A methionine at the end of a helix offers a flexible, greasy side chain for a binder to close around. One such residue marks this site on a DUF4440 domain-containing protein from Geodermatophilaceae, alongside a few strands and a proline-rich tail. The binder is a helical miniprotein of 64 residues. All effects on binding described here come from predicted structures, and none from experiments.

Target: MSRSHVDALNATLTQALEKNDSGLLASIYSPDARLLPPGSDPATGQGIQAYWQSVMDMGVTGGRLETVSLEERDDLAVEEGRYEMQVGSEVVDEGKYVVVHRRQPDGDWKLAIDIWNSNQSPQTPPTG

Starting binder: SMSKAEFLLEIGKKDPKVKKIAKEFMDEDGNLSEEKAEKLLKKLYKEMPEQPFRILMANLELNQ

The predicted pose of the binder on its target:
Amino acid sequence: MSRSHVDALNATLTQALEKNDSGLLASIYSPDARLLPPGSDPATGQGIQAYWQSVMDMGVTGGRLETVSLEERDDLAVEEGRYEMQVGSEVVDEGKYVVVHRRQPDGDWKLAIDIWNSNQSPQTPPTG
Amino acid sequence: SMSKAEFLLEIGKKDPKVKKIAKEFMDEDGNLSEEKAEKLLKKLYKEMPEQPFRILMANLELNQ
Repeated sequence: MSRSHVDALNATLTQALEKNDSGLLASIYSPDARLLPPGSDPATGQGIQAYWQSVMDMGVTGGRLETVSLEERDDLAVEEGRYEMQVGSEVVDEGKYVVVHRRQPDGDWKLAIDIWNSNQSPQTPPTG
Repeated sequence: SMSKAEFLLEIGKKDPKVKKIAKEFMDEDGNLSEEKAEKLLKKLYKEMPEQPFRILMANLELNQ
């Protein structure tokens, strides 16, 4: 099973963070995609770009994604992975995700459902 | 690097939720003291469960 589509989408995601380019980041999602971030209601449509712009505005300049497993069948792939979000060289959040990838009519793959969960407690204040 | 107050003022230019809450802590000239910036950050953390605001807190702690 080839991971090339998943690797390309994950690379675009991290590049978009590094470039402060929420439009590029939003472009990896299908038009009907659902974003399911911690602490927020689901985001759809224009809300996906707005979410990622807020992440970047709060200081994120990069990230790292590591695929743990991938199962692909025809036009659908389910990816489990871990992530880090970075400000410069410092990790400010880390956790795990599940992404449903869906092949579009033009043959390109897009993220259809993107859910993640921080390993940090939502009740715990950051420490310095 | 920016102080907490400077960074929060820059964020308020870009984020309507931060801008709205920050008004309570600004003086009449739109300035934000470092003491008020600390209070603003605690209010954002306490009232805003969204991950971007948790990132904001973590980012500002790194710059101390």

At the outset, binder Ile11, Ile55 and Leu56 gather around that methionine, the target's Met58. Binder Gln51 hydrogen-bonds to target Tyr51, Asp93 and Trp116, while binder Tyr45 lies along the tail. Every mutation below is in the binder, and each variant is compared with the running best.

The first variant, proline 52 to leucine with arginine 54 to phenylalanine, is computed to be strongly favorable. Leu52 keeps the proline's contacts with target Tyr51, Ser54 and Val55 and also reaches Met58. Phe54 gives up a hydrogen bond to the target's Pro122 backbone and settles against Asp93, Gln120 and Gln123. Broader packing plausibly helps, though the credit cannot be divided. Both mutations are carried forward.

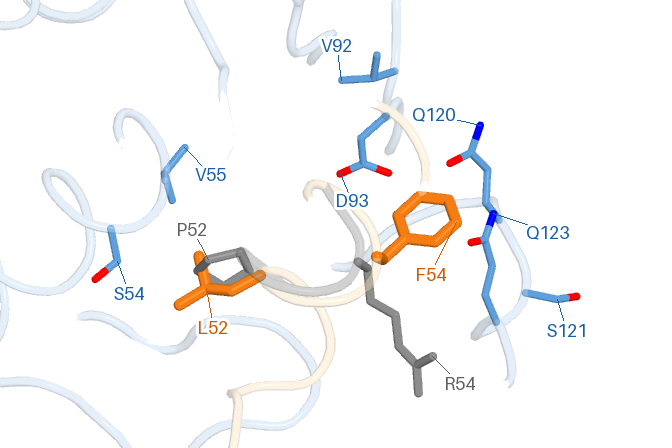
Proline 52 to leucine and arginine 54 to phenylalanine near target Val55, Asp93 and Gln120, with old side chains gray, new ones orange and target residues blue. Here and below, any dashes link polar atoms that lie close in one sampled model; a bond that most other predictions lack is treated as absent in the text.

Phenylalanine 54 to tyrosine with leucine 56 to glutamate is computed to be very unfavorable. The model cannot place this binder reliably, so the new contacts are unknown. Leu56 had rested against target Met58, and a carboxylate is probably a poor neighbor for that nonpolar side chain.

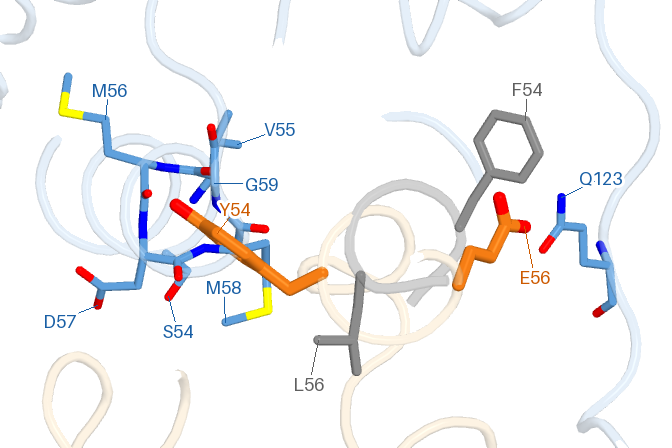
Phenylalanine 54 to tyrosine and leucine 56 to glutamate, overlaid on the earlier pose near target Met58 and Gln123.

Changing phenylalanine 53 to leucine and leucine 62 to alanine also gives a strongly unfavorable prediction. Position 53 has no consistent partner on the target before or after. Leu62, however, covers target Val87 and Glu90, which alanine is too short to reach, making this the likelier cause.

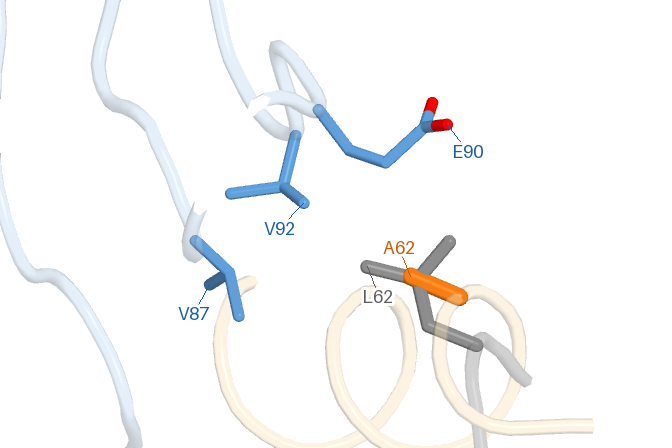
Leucine 62 to alanine beside target Val87, Glu90 and Val92.

For phenylalanine 54 to tyrosine with alanine 58 to glycine, the computed effect is sharply unfavorable, and the binder's placement becomes uncertain. Glycine removes the methyl group that met target Val92 and tends to loosen a helix. Tyrosine, shared with an earlier failure, is also a suspect.

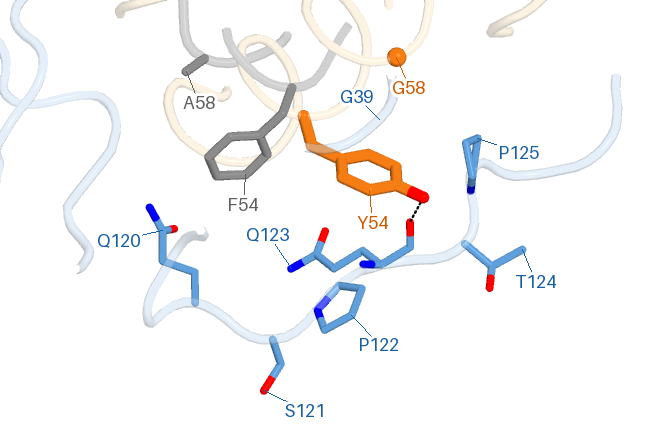
Phenylalanine 54 to tyrosine and alanine 58 to glycine, with target Gln120 through Pro125.

Isoleucine 11 to glutamate with lysine 14 to leucine is computed to be highly unfavorable, with no dependable arrangement of the complex. Ile11 had touched target Met58, and Lys14 the acidic Asp57. The pair may reverse a useful match, offering charge to the methionine and hydrocarbon to the aspartate.

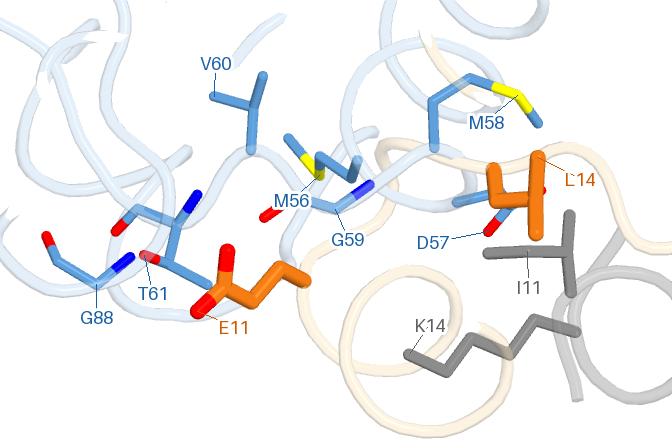
Isoleucine 11 to glutamate and lysine 14 to leucine, superimposed on the earlier pose near target Asp57 and Met58.

Glutamate 38 to lysine with isoleucine 55 to valine comes out neutral in the prediction. Valine, one carbon smaller but still branched, retains the contacts with target Met58 and Val60. Lys38 meets target Gly128, whereas the glutamate only grazed Thr127. Neither mutation is kept.

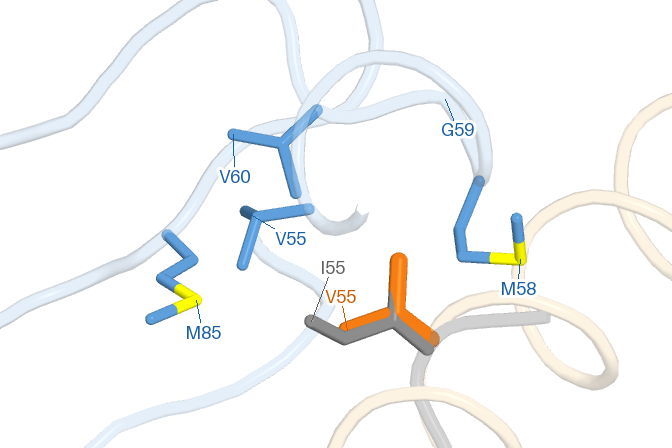
Isoleucine 55 to valine among target Val55, Met58 and Val60.

Isoleucine 55 to alanine with leucine 56 to phenylalanine is computed to be markedly unfavorable, leaving the binding mode unresolved. Both original residues touch target Met58. Alanine may leave a gap that valine could still fill, or the rigid ring may crowd its neighbors.

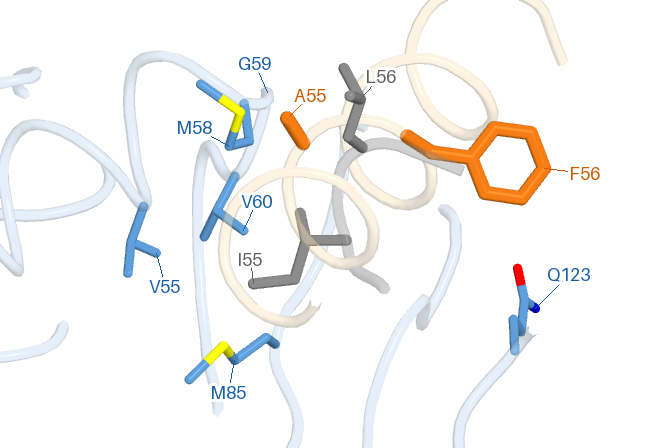
Isoleucine 55 to alanine and leucine 56 to phenylalanine, placed on the earlier pose around target Met58 and Val60.

Tyrosine 45 to phenylalanine with phenylalanine 54 to arginine yields a very unfavorable prediction and no trustworthy pose. Tyr45 had lain against target Thr124 and Pro125, and now loses only its hydroxyl, while position 54 returns to its starting residue. The earlier contacts do not explain so large a drop.

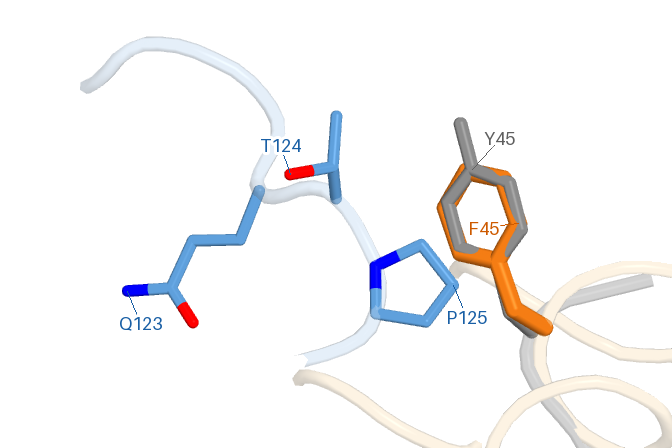
Tyrosine 45 to phenylalanine, set on the earlier pose beside target Gln123, Thr124 and Pro125.

Glutamate 50 to aspartate with leucine 62 to asparagine is computed to be unfavorable. Position 50 shifts from target Pro122 to Gly39. Asn62 still touches target Glu90 but loses Val87. As with alanine at this position, the result suggests that the valine needs a sizable nonpolar partner.

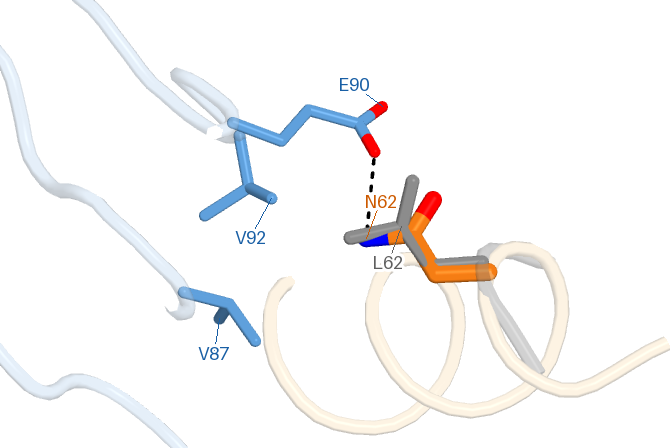
Leucine 62 to asparagine near target Val87, Glu90 and Val92.

The computed effect of glutamate 35 to lysine with proline 49 to aspartate is favorable. Position 35 makes no lasting target contact in either form. Pro49 only skims target Gly39, Ser40 and Tyr51, whereas Asp49 sits against Ser40, a suitable neighbor for a small polar group. Binder Asp15 also regains a hydrogen bond to target Ser54. The aspartate is the more visible explanation, though the lysine could act indirectly. This becomes the running best.

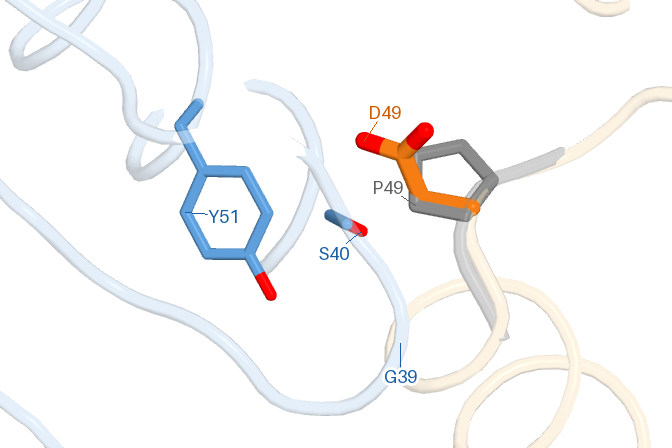
Proline 49 to aspartate next to target Gly39, Ser40 and Tyr51.

Tyrosine 45 to threonine with glutamate 50 to asparagine is computed to be unfavorable. Asn50 trades contact with target Gly39 for a hydrogen bond to the Pro122 backbone, but Thr45 loses the tyrosine's hold on target Thr124, Pro125 and Pro126. Aromatic rings stack well on prolines, and the new bond apparently does not compensate.

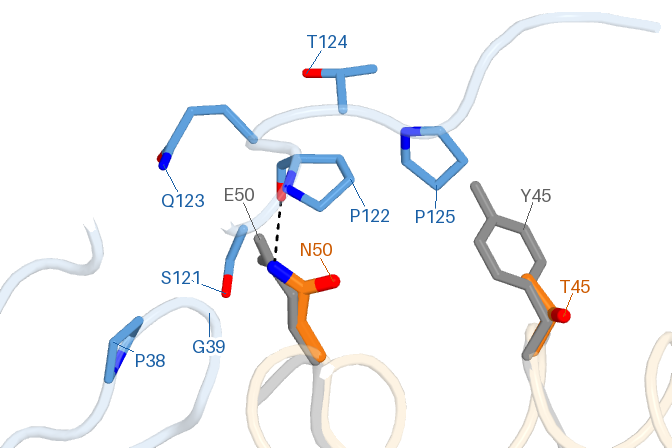
Glutamate 50 to asparagine and tyrosine 45 to threonine, with target Gly39, Pro122 and Pro125.

With leucine 52 to phenylalanine and phenylalanine 53 to tryptophan, the prediction is strongly unfavorable and the pose doubtful. Leu52 had fitted among target Tyr51, Ser54, Val55 and Met58, while Phe53 in the running best touches target Pro126. Enlarging both may overfill the interface.

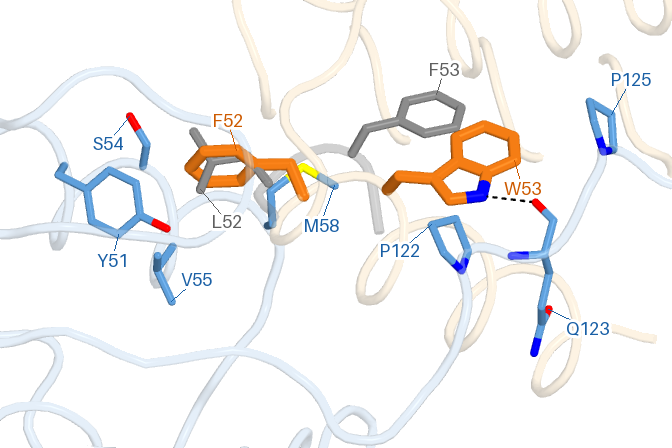
Leucine 52 to phenylalanine and phenylalanine 53 to tryptophan near target Tyr51, Met58 and Pro125.

Leucine 41 to methionine with leucine 52 to glutamine is computed to be very unfavorable. Met41 preserves the contact with target Pro126. Gln52 still meets target Ser54 and Val55 and hydrogen-bonds to the Tyr51 backbone, but loses Met58. A polar amide in this largely hydrophobic spot is the likelier problem.

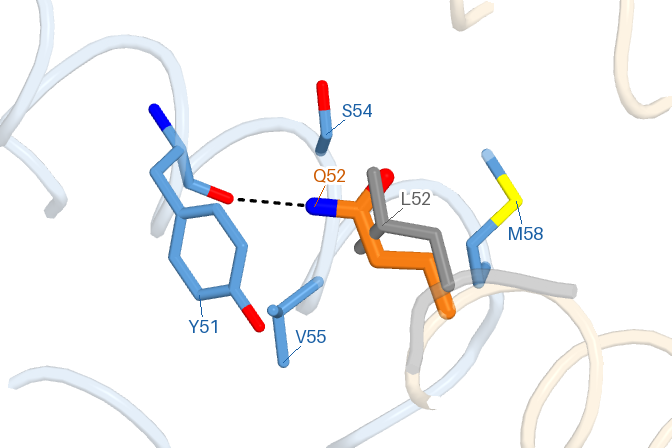
Leucine 52 to glutamine among target Tyr51, Ser54, Val55 and Met58.

Leucine 41 to isoleucine with methionine 48 to leucine makes no appreciable computed difference and is set aside. Ile41 still meets target Pro126, while Leu48 only brushes target Met58, which Met48 contacted more fully. These positions seem to tolerate modest hydrophobic substitutions.

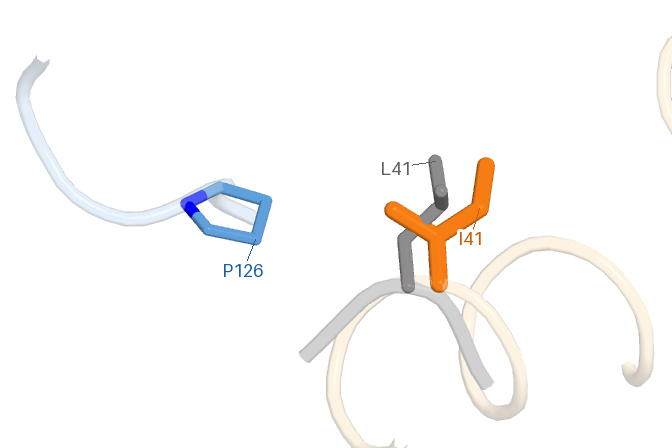
Leucine 41 to isoleucine beside target Pro126.

Proline 16 to asparagine with phenylalanine 54 to tyrosine is computed to be neutral and is not retained. Position 16 loses a marginal contact with target Asp57. Tyr54 keeps target Asp93, Gln120 and Gln123 and adds a hydrogen bond to the Val92 backbone. Tyrosine can therefore fit, which points toward binder Glu56 and Gly58 in the earlier failures, although the background has since changed.

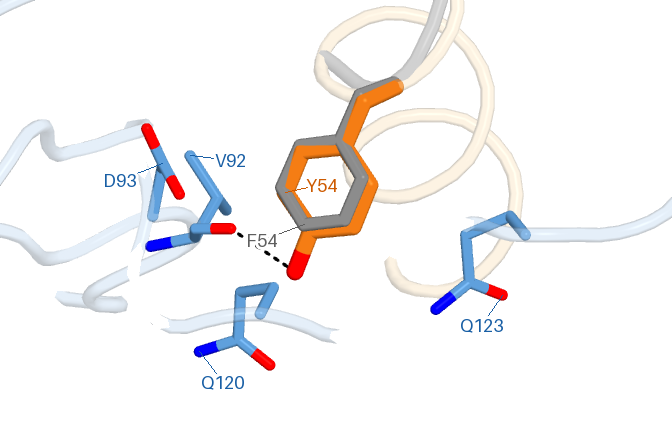
Phenylalanine 54 to tyrosine with target Val92, Asp93, Gln120 and Gln123.

Phenylalanine 53 to glutamine with phenylalanine 54 to arginine is computed to be favorable, and both are kept. Gln53 leaves target Pro126 and only grazes Gln123. Arg54 retains the ring's partners, reaches target Ser118, forms a salt bridge with Asp93, and hydrogen-bonds to Gln120 and the Ser121 backbone. Binder Asp49 gains a hydrogen bond to target Tyr51. The arginine's network probably helps, but appears to depend on context: arginine is also present in the starting design and in the unfavorable Phe45 variant.

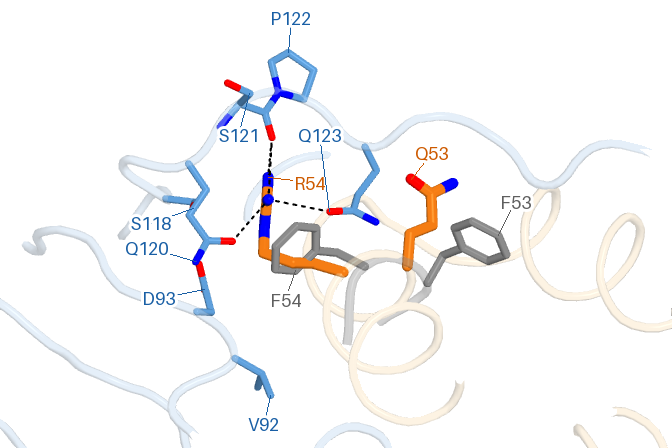
Phenylalanine 54 to arginine and phenylalanine 53 to glutamine near target Asp93, Ser118, Gln120 and Ser121.

This variant is the best overall, with a confidently modelled interface and a large predicted gain over the start. It differs from the start by Lys35, Asp49, Leu52 and Gln53.

Final binder: SMSKAEFLLEIGKKDPKVKKIAKEFMDEDGNLSEKKAEKLLKKLYKEMDEQLQRILMANLELNQ

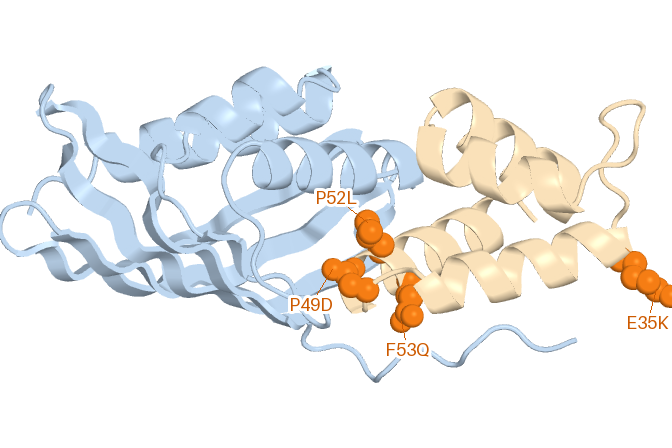
The whole final complex, with the target pale blue, the binder pale orange and side chains that differ from the start as orange spheres.

For this target, the predictions favor medium-sized aliphatic side chains around its Met58, Val55 and Val60: binder Ile11, Leu52, Leu56, and isoleucine or valine at 55. Binder Ala58 and Leu62 cover target Val92 and Val87, and Tyr45 lies along the tail's prolines. Polar patches take complementary partners: binder Lys14 near target Asp57, Asp49 at Ser40 and Tyr51, and Gln51, never varied, at Asp93 and Trp116. Binder position 54 accepts an aromatic ring, though the best design has arginine paired with target Asp93.

The predictions argue against charged, polar or bulkier replacements beside the target's Met58, against shrinking binder positions 45, 58 or 62, and against trading hydrophobic contact for a lone hydrogen bond. Because the mutations come in pairs, each single-position preference remains an inference.